Interviewer: The target is a STAS-like domain-containing protein from Comamonadaceae: MTTSTFEFHMGKLETKMATRPNGQAFLEDVLVALSLYEEVVIDFADRAPTPSFADQCLGSLAAQLGLTAFKQRVKLKNVSPSARPLVKHVILSRAAIVSPDTAYS

The starting nanobody, numbered sequentially rather than by an antibody scheme, is: QVQLVESGGGLVQAGGSLRLSCAASGSIADAKQVGWYRQAPGKQRELVAAIIGKEGINYADSVKGRFTLSRDNAKNTVYLQMNSLKPEDTAVYYCNVVLDDSYWGQGTQVTVSS

Folding the sequences together gives this model.
């Protein structure tokens, strides 16, 4: 089965990885990509998002998809080593909080 | 149904610039994706640049820093500014707009001579 993929590149100054409004705007774009592509790649270009940005985009995405679908459809690459614990924590905690219903889906 | 008409292609020497335009017959403001693909002779069609949603943009590695994708929702037009052109950029360039369906233009030829 051929997987269609869209890749976001977060490396340039045009996209800021800070604040909840920026996280919300990015979340909306990722959700559109997921409606068109089987897989989405987010390249963090070795940079670190702030906690509020990560929670609003990655956390909310994990909450909406659930952990299984998130791991299957969303790939993260080049996350700054210092930010990896934050990103992992946000995804895992938000996927668990949303609902037992979505954990099965 | 939406029709897309590309313009701005042509013959240019290496190092030169071209600006491609894609005029849509209907609104593109709510498009899920707008962008450009290209196909060189004997090769598969490849993504050049796309905007997804509001701000999500992706460029092929081969064109980063040289090409700029933009759109004007009021004019229902998508643009590709192509600078520092190379012979390997020679291809037919296709406009793509995704709404309820995926729409494609007829293509415009870009030829870059050395």
């Amino acid at each position: 089965m051929t997987t269609s993929t869209f890749e976001f590149h977060m490396g340039k100054l045009e996209t800021k990885m800070a604040t909840r409004p920026n996280g919300q705007a990015f979340l909306e774009d990722v959700l559109v990509a997921l409606s068109l592509y089987e897989e989405v790649v987010i390249d963090f270009a070795d940079r670190a998002p702030t906690p509020s940005f990560a929670d609003q985009c990655l956390g909310s995405l994990a909450a909406q998809l659930g952990l299984t679908a998130f791991k299957q459809r969303v790939k993260l690459k080049n996350v700054s080593p210092s930010a990896r614990p934050l990103v992992k924590h946000v995804i895992l905690s938000r996927a668990a909080i949303v609902s037992p219903d979505t954990a099965y889906s | 149904q939406v029709q897309l008409v590309e313009s701005g292609g042509g013959l240019v020497q290496a190092g030169g610039s071209l600006r491609l335009s894609c005029a849509a017959s209907g609104s593109i403001a709510d498009a899920k994706q707008v962008g450009w693909y290209r196909q060189a002779p004997g090769k598969q069609r490849e993504l050049v640049a796309a905007i997804i949603g509001k701000e999500g943009i992706n460029y092929a590695d081969s064109v980063k820093g040289r090409f700029t994708l933009s759109r004007d929702n009021a004019k229902n037009t998508v643009y590709l500014q192509m600078n520092s052109l190379k012979p390997e950029d020679t291809a037919v360039y296709y406009c793509n707009v995704v709404l309820d369906d995926s729409y494609w233009g007829q293509g415009t030829q870009v030829t870059v001579s050395s």

Designer: All structures and binding effects here are computed, not measured.

Interviewer: Suppose the binder carries I52→V, G53→A and I57→A in CDR2. Does it become a poorer binder?

Designer: Yes, it is predicted to be far poorer. I52 rests against target F6, F8, V32, A33 and Y37; valine trades F8 for L36. A53 presses on target D29 and V32, which glycine only grazes, and A57 loses a faint contact with H9. The backbone hydrogen bonds from binder residues 54 to 56 to target D29 disappear, perhaps because the loop is displaced.

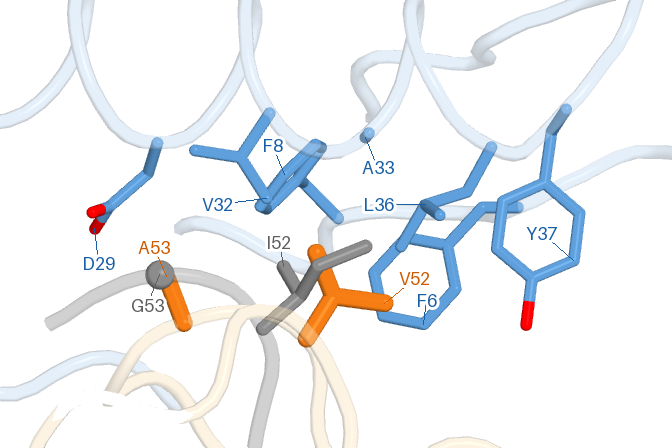
I52→V and G53→A near target F6, D29 and V32, with old side chains gray, new ones orange and target residues blue. Each close-up shows one of several predicted models, with close polar atoms joined by dashes; the description keeps to bonds found in a majority of the models.

Interviewer: How would you classify the effect of K54→I on binding?

Designer: Predicted binding decreases. This CDR2 residue loses its backbone bond to target D29, as do binder E55 and G56. The binder shifts, gaining contacts with target Y37 and T5 that apparently do not compensate.

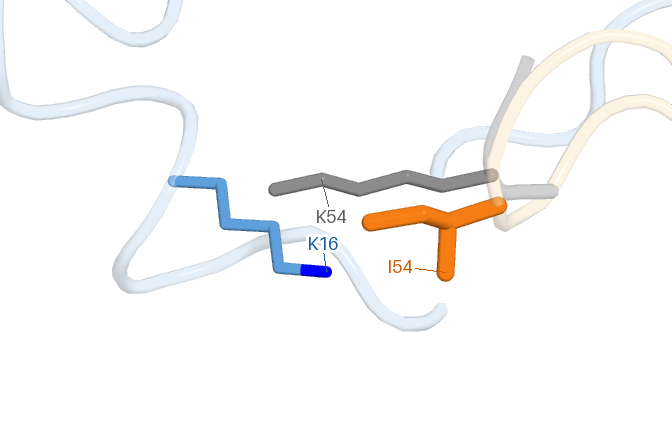
K54→I near target K16, with the old binder laid onto the new pose.

Interviewer: Do A50→S, I52→T and G53→A make the binder less effective?

Designer: Yes, far less effective in the model, which cannot place it reliably. A50 sits at the edge of target F6, and I52 in the hydrophobic patch around it. Hydroxyl groups may suit that surface poorly, though the substitutions cannot be separated.

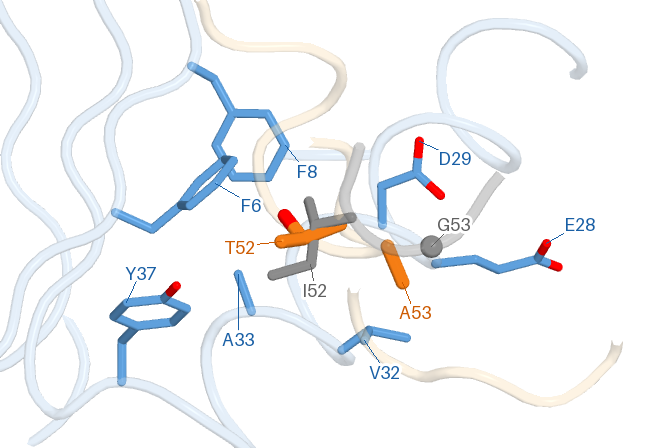
I52→T and G53→A laid onto the earlier pose, near target F6, D29 and V32.

Interviewer: How does G53→F affect the favourability of binding?

Designer: It goes down in the prediction. The ring lies against target V32, which glycine hardly reaches, so the contacts do not explain the loss. The loop may need glycine's small size or backbone freedom.

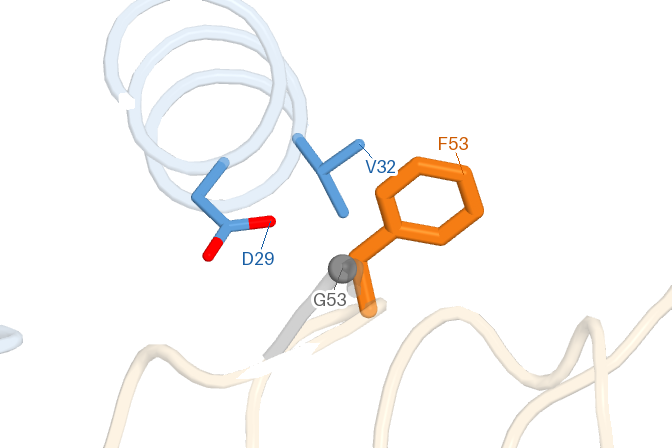
G53→F beside target D29 and V32.

Interviewer: What does I52→Y do to binding?

Designer: It greatly impairs predicted binding, and no dependable pose emerges. Tyrosine is probably too bulky for the space isoleucine fills among target F6, F8, V32 and A33.

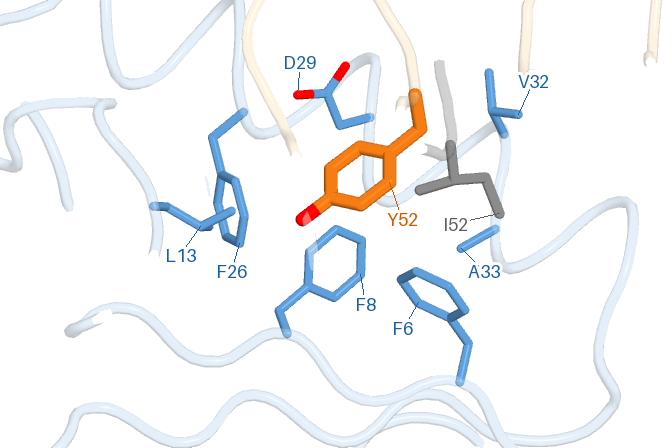
I52→Y among target F6, F8, V32 and A33.

Interviewer: Does binding rise after I52→D, E55→K and N58→D?

Designer: No, it is predicted to fall steeply, with the binder's placement uncertain. Lysine removes the like charge that E55 holds near target D29, but aspartate at 52 would bring a charge into the hydrophobic patch, plausibly a greater cost.

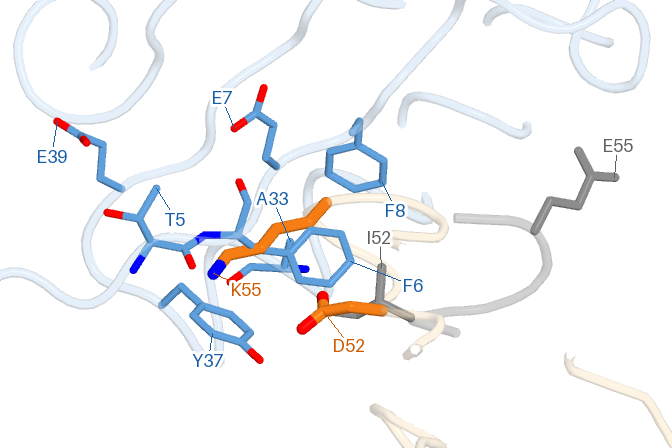
I52→D and E55→K laid onto the earlier pose, near target F6, F8 and Y37.

Interviewer: Suppose K54→N is present. Is the binder poorer?

Designer: Yes, poorer as modelled. Asparagine keeps the backbone bond to target D29, so the contacts offer no explanation. Since isoleucine also loses here, lysine's positive charge may help near that acidic residue.

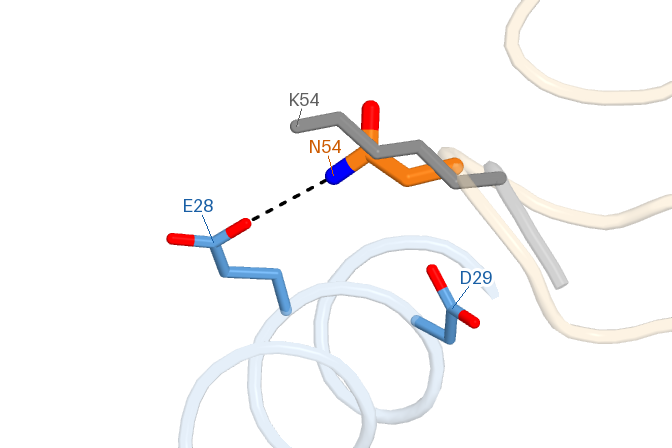
K54→N near target E28 and D29.

Interviewer: Is binding increased, decreased or unchanged by N58→S?

Designer: Predicted binding is greatly increased, and this design replaces the starting one as the reference. Serine keeps the contact with target F6 and the hydrogen bond to the E7 backbone, while giving up packing against E7. Its CDR2 neighbours I57 and Y59 now lean on target K12, and Y59 gains a backbone hydrogen bond to H9. The shorter side chain may let this stretch settle closer.

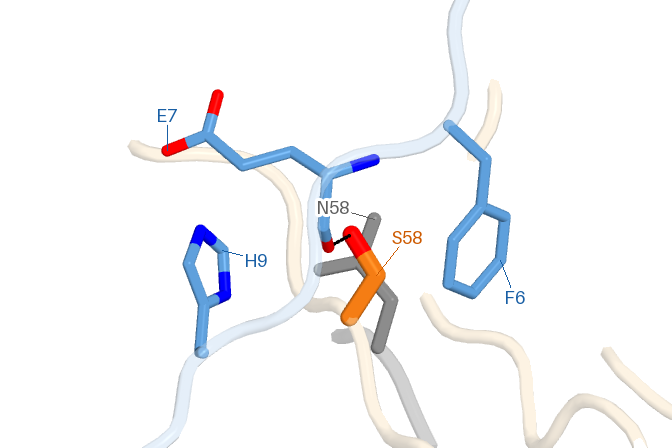
N58→S beside target F6, E7 and H9.

Interviewer: Does S58→D render that reference less effective?

Designer: Yes, it is expected to bind less well. Aspartate adds packing against target E7 and a hydrogen bond to H9, but binder I57 loses its backbone pairing with H9 and its contact with K12, and I52 leaves target F8. The local gain seems to cost the neighbours more.

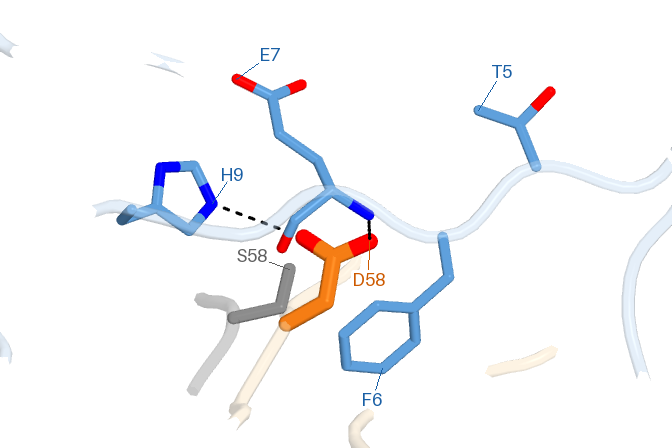
S58→D beside target F6, E7 and H9.

Interviewer: How is the favourability of binding affected by I52→E, E55→R and G56→D?

Designer: It drops sharply in the prediction, leaving no trustworthy pose. In the reference, E55 bonds to target T15, and the E55 and G56 backbones hold D29. Putting one acid near D29 and another in the hydrophobic patch could each be costly.

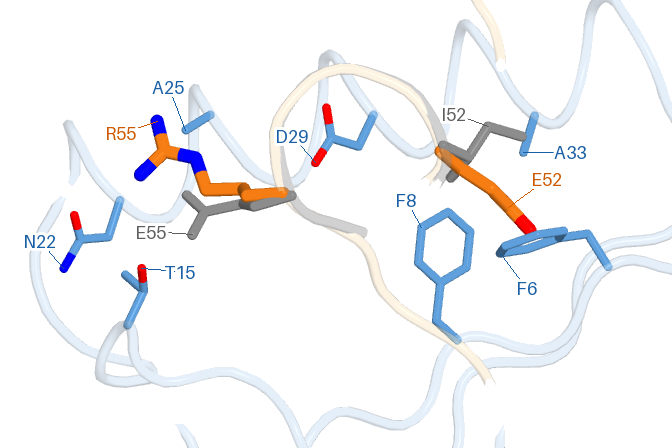
I52→E and E55→R laid onto the earlier pose, near target F6, T15 and D29.

Interviewer: Explain what G56→E, S58→Y and Y59→T do.

Designer: They severely impair modelled binding, and the new contacts are uncertain. The old residues hold target D29, E7 and H9 respectively. Glutamate might repel D29, tyrosine might crowd the target strand, and threonine might not reach K12 as Y59 does.

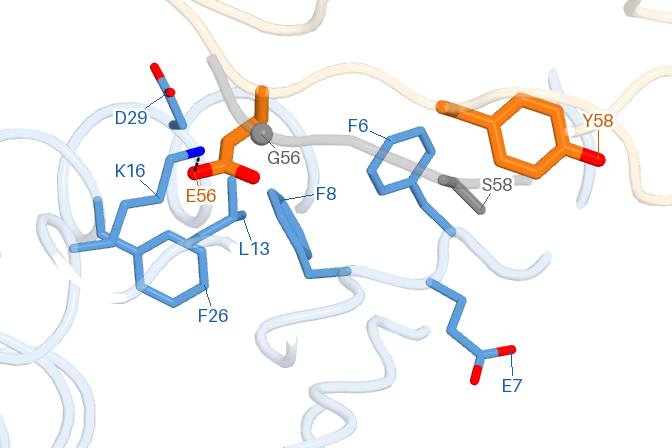
G56→E and S58→Y near target F6, E7 and D29.

Interviewer: Does binding rise with Q33→L, I57→N and Y59→F?

Designer: No, computed binding falls a long way. In CDR1, leucine touches target L36 and Y37 but cannot make glutamine's hydrogen bond to Y37, although the binder's own Y37 supplies one. Positions 57 and 59 lose their hold on target H9 and K12. Either region could account for the drop.

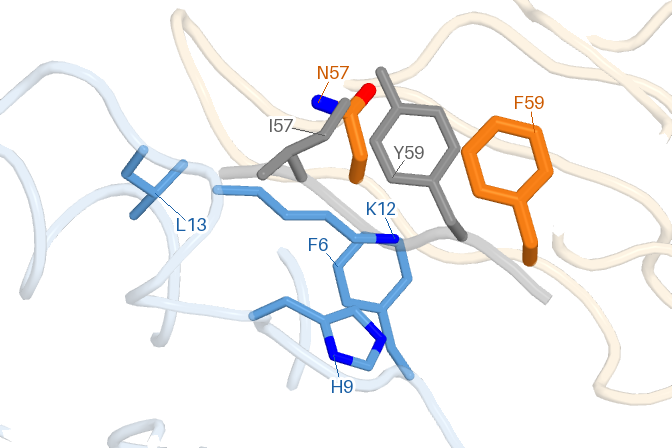
I57→N and Y59→F near target H9 and K12.

Interviewer: Suppose the next step brings I52→V, E55→R and S58→D. Is the binder poorer?

Designer: No, it is predicted to be better, and all three carry forward into the new reference. V52 keeps target F6, V32 and A33 but releases F8 and Y37. R55 trades the bond to target T15 for packing against A25, keeping its backbone bond to D29. D58 adds packing against target M1 and E7 and a bond to H9. Since S58→D alone loses, context matters. Reversing the charge near D29 may help, but this step does not isolate it.

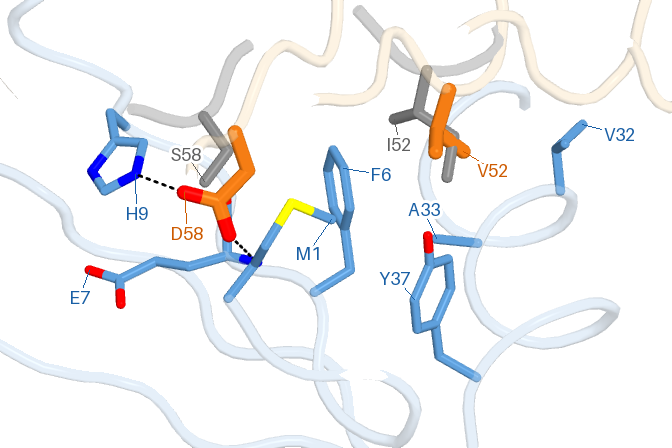
I52→V and S58→D near target M1, F6, H9 and V32.

Interviewer: How would you classify G53→N, D58→S and Y59→I?

Designer: As a large decrease in predicted binding. N53 makes its own hydrogen bond to target D29, while the K54 and R55 backbones lose theirs. S58 retains only target F6, and I59 loses the backbone pairing Y59 now has with target M1. Serine's earlier benefit does not protect this combination.

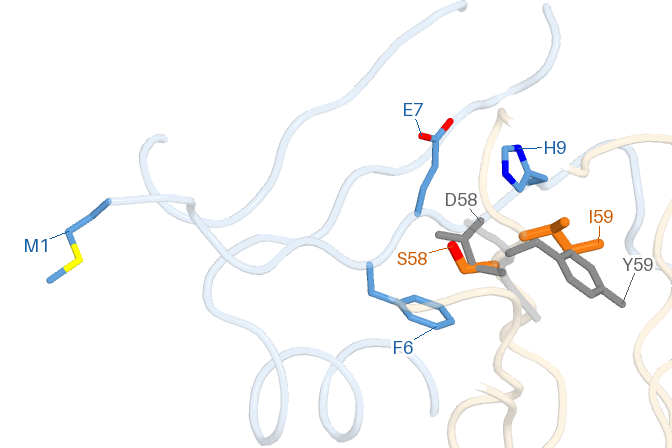
D58→S and Y59→I near target M1, F6, E7 and H9.

Interviewer: Do V52→M, G53→A and I57→V make the binder less effective?

Designer: Yes, much less so by prediction, with no reliable placement. I57 only skims the target strand in the reference, so I suspect crowding from the larger residues at 52 and 53, near target V32.

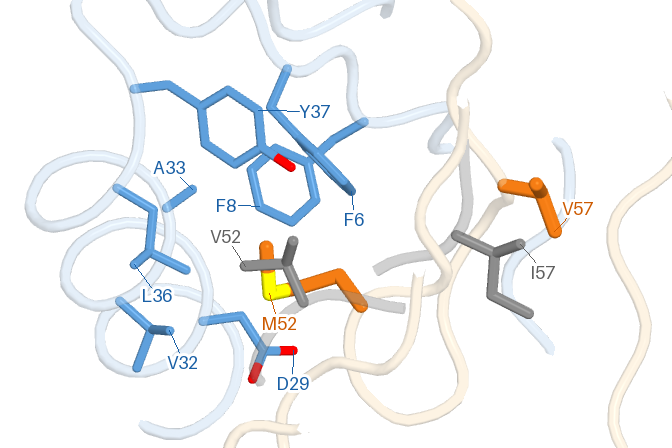
V52→M and I57→V near target F6, V32 and A33.

Interviewer: What happens to the favourability of binding with V52→G, G53→R and Y59→L?

Designer: It goes far down in the model, and the pose is unresolved. Glycine removes the side chain that meets target F6, V32 and A33, while arginine adds bulk where there seems little room. Leucine's share is unknown.

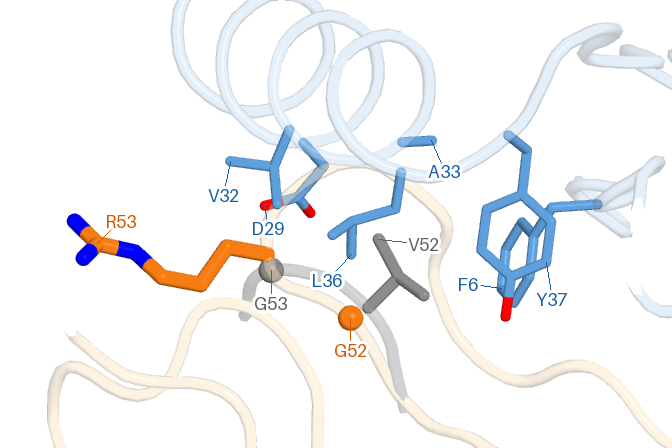
V52→G and G53→R laid onto the earlier pose, near target F6, D29 and V32.

Interviewer: What does G53→P do to binding?

Designer: It is expected to impair binding greatly, and no clear pose results. Glycine only brushes target D29 and V32, so proline's rigid backbone more likely distorts the loop than removes a useful contact.

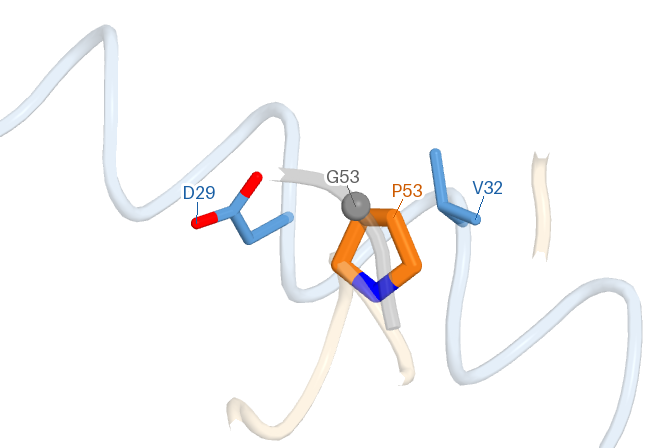
G53→P laid onto the earlier pose, beside target D29 and V32.

Interviewer: Does binding rise after R55→I?

Designer: No, predicted binding falls markedly. The backbone bond to target D29 survives and binder G56 regains its own, but position 55 loses target A25, and Q33 loses target L36. A branched hydrophobic residue may lack the reach and polarity this spot favors.

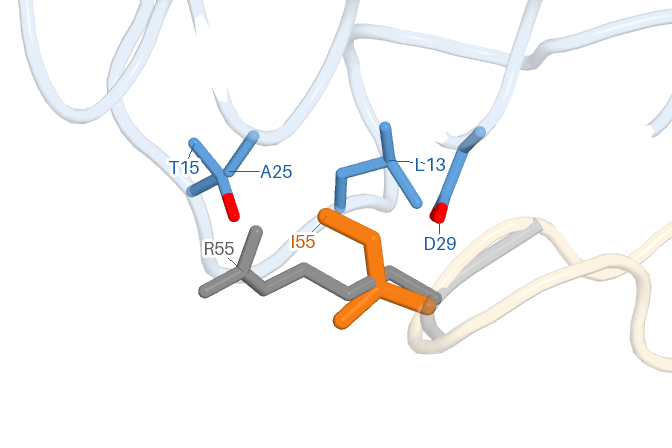
R55→I near target T15, A25 and D29.

Interviewer: Which design comes out best overall?

Designer: The one carrying I52→V, E55→R and N58→D relative to the start, with far better predicted binding: QVQLVESGGGLVQAGGSLRLSCAASGSIADAKQVGWYRQAPGKQRELVAAIVGKRGIDYADSVKGRFTLSRDNAKNTVYLQMNSLKPEDTAVYYCNVVLDDSYWGQGTQVTVSS

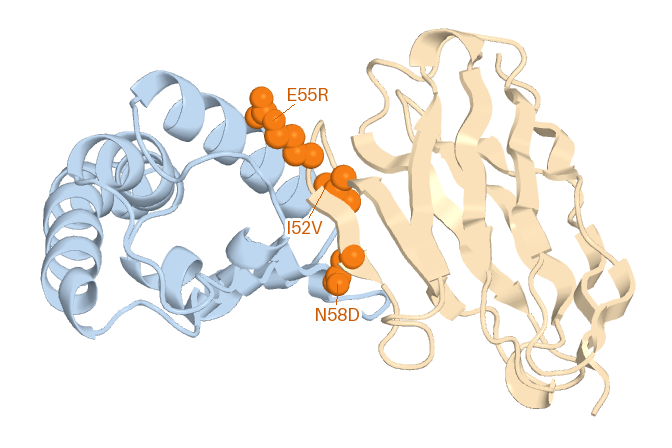
The final complex, with the target pale blue, the binder pale orange and the side chains that differ from the start as orange spheres.

Interviewer: What does this target want from a binder?

Designer: The predictions favor an interface carried by CDR2. Binder position 52 suits isoleucine or valine against target F6, V32 and A33. Glycine at 53, lysine at 54 and arginine at 55 form a loop whose backbone holds target D29. Position 58 suits a small polar residue that bonds to the target E7 backbone: serine, or aspartate alongside V52 and R55. Binder Y59 pairs with target M1, while K32, Q33 and framework L47 cover target V32, L36 and Y37.

They disfavor tyrosine at 52, replacing G53 or K54, and isoleucine at 55. Acids at 52 or 56 and replacements of Y59 also fare badly, though they appear only in combinations. An added contact is often a poor trade when neighbouring backbone hydrogen bonds are lost.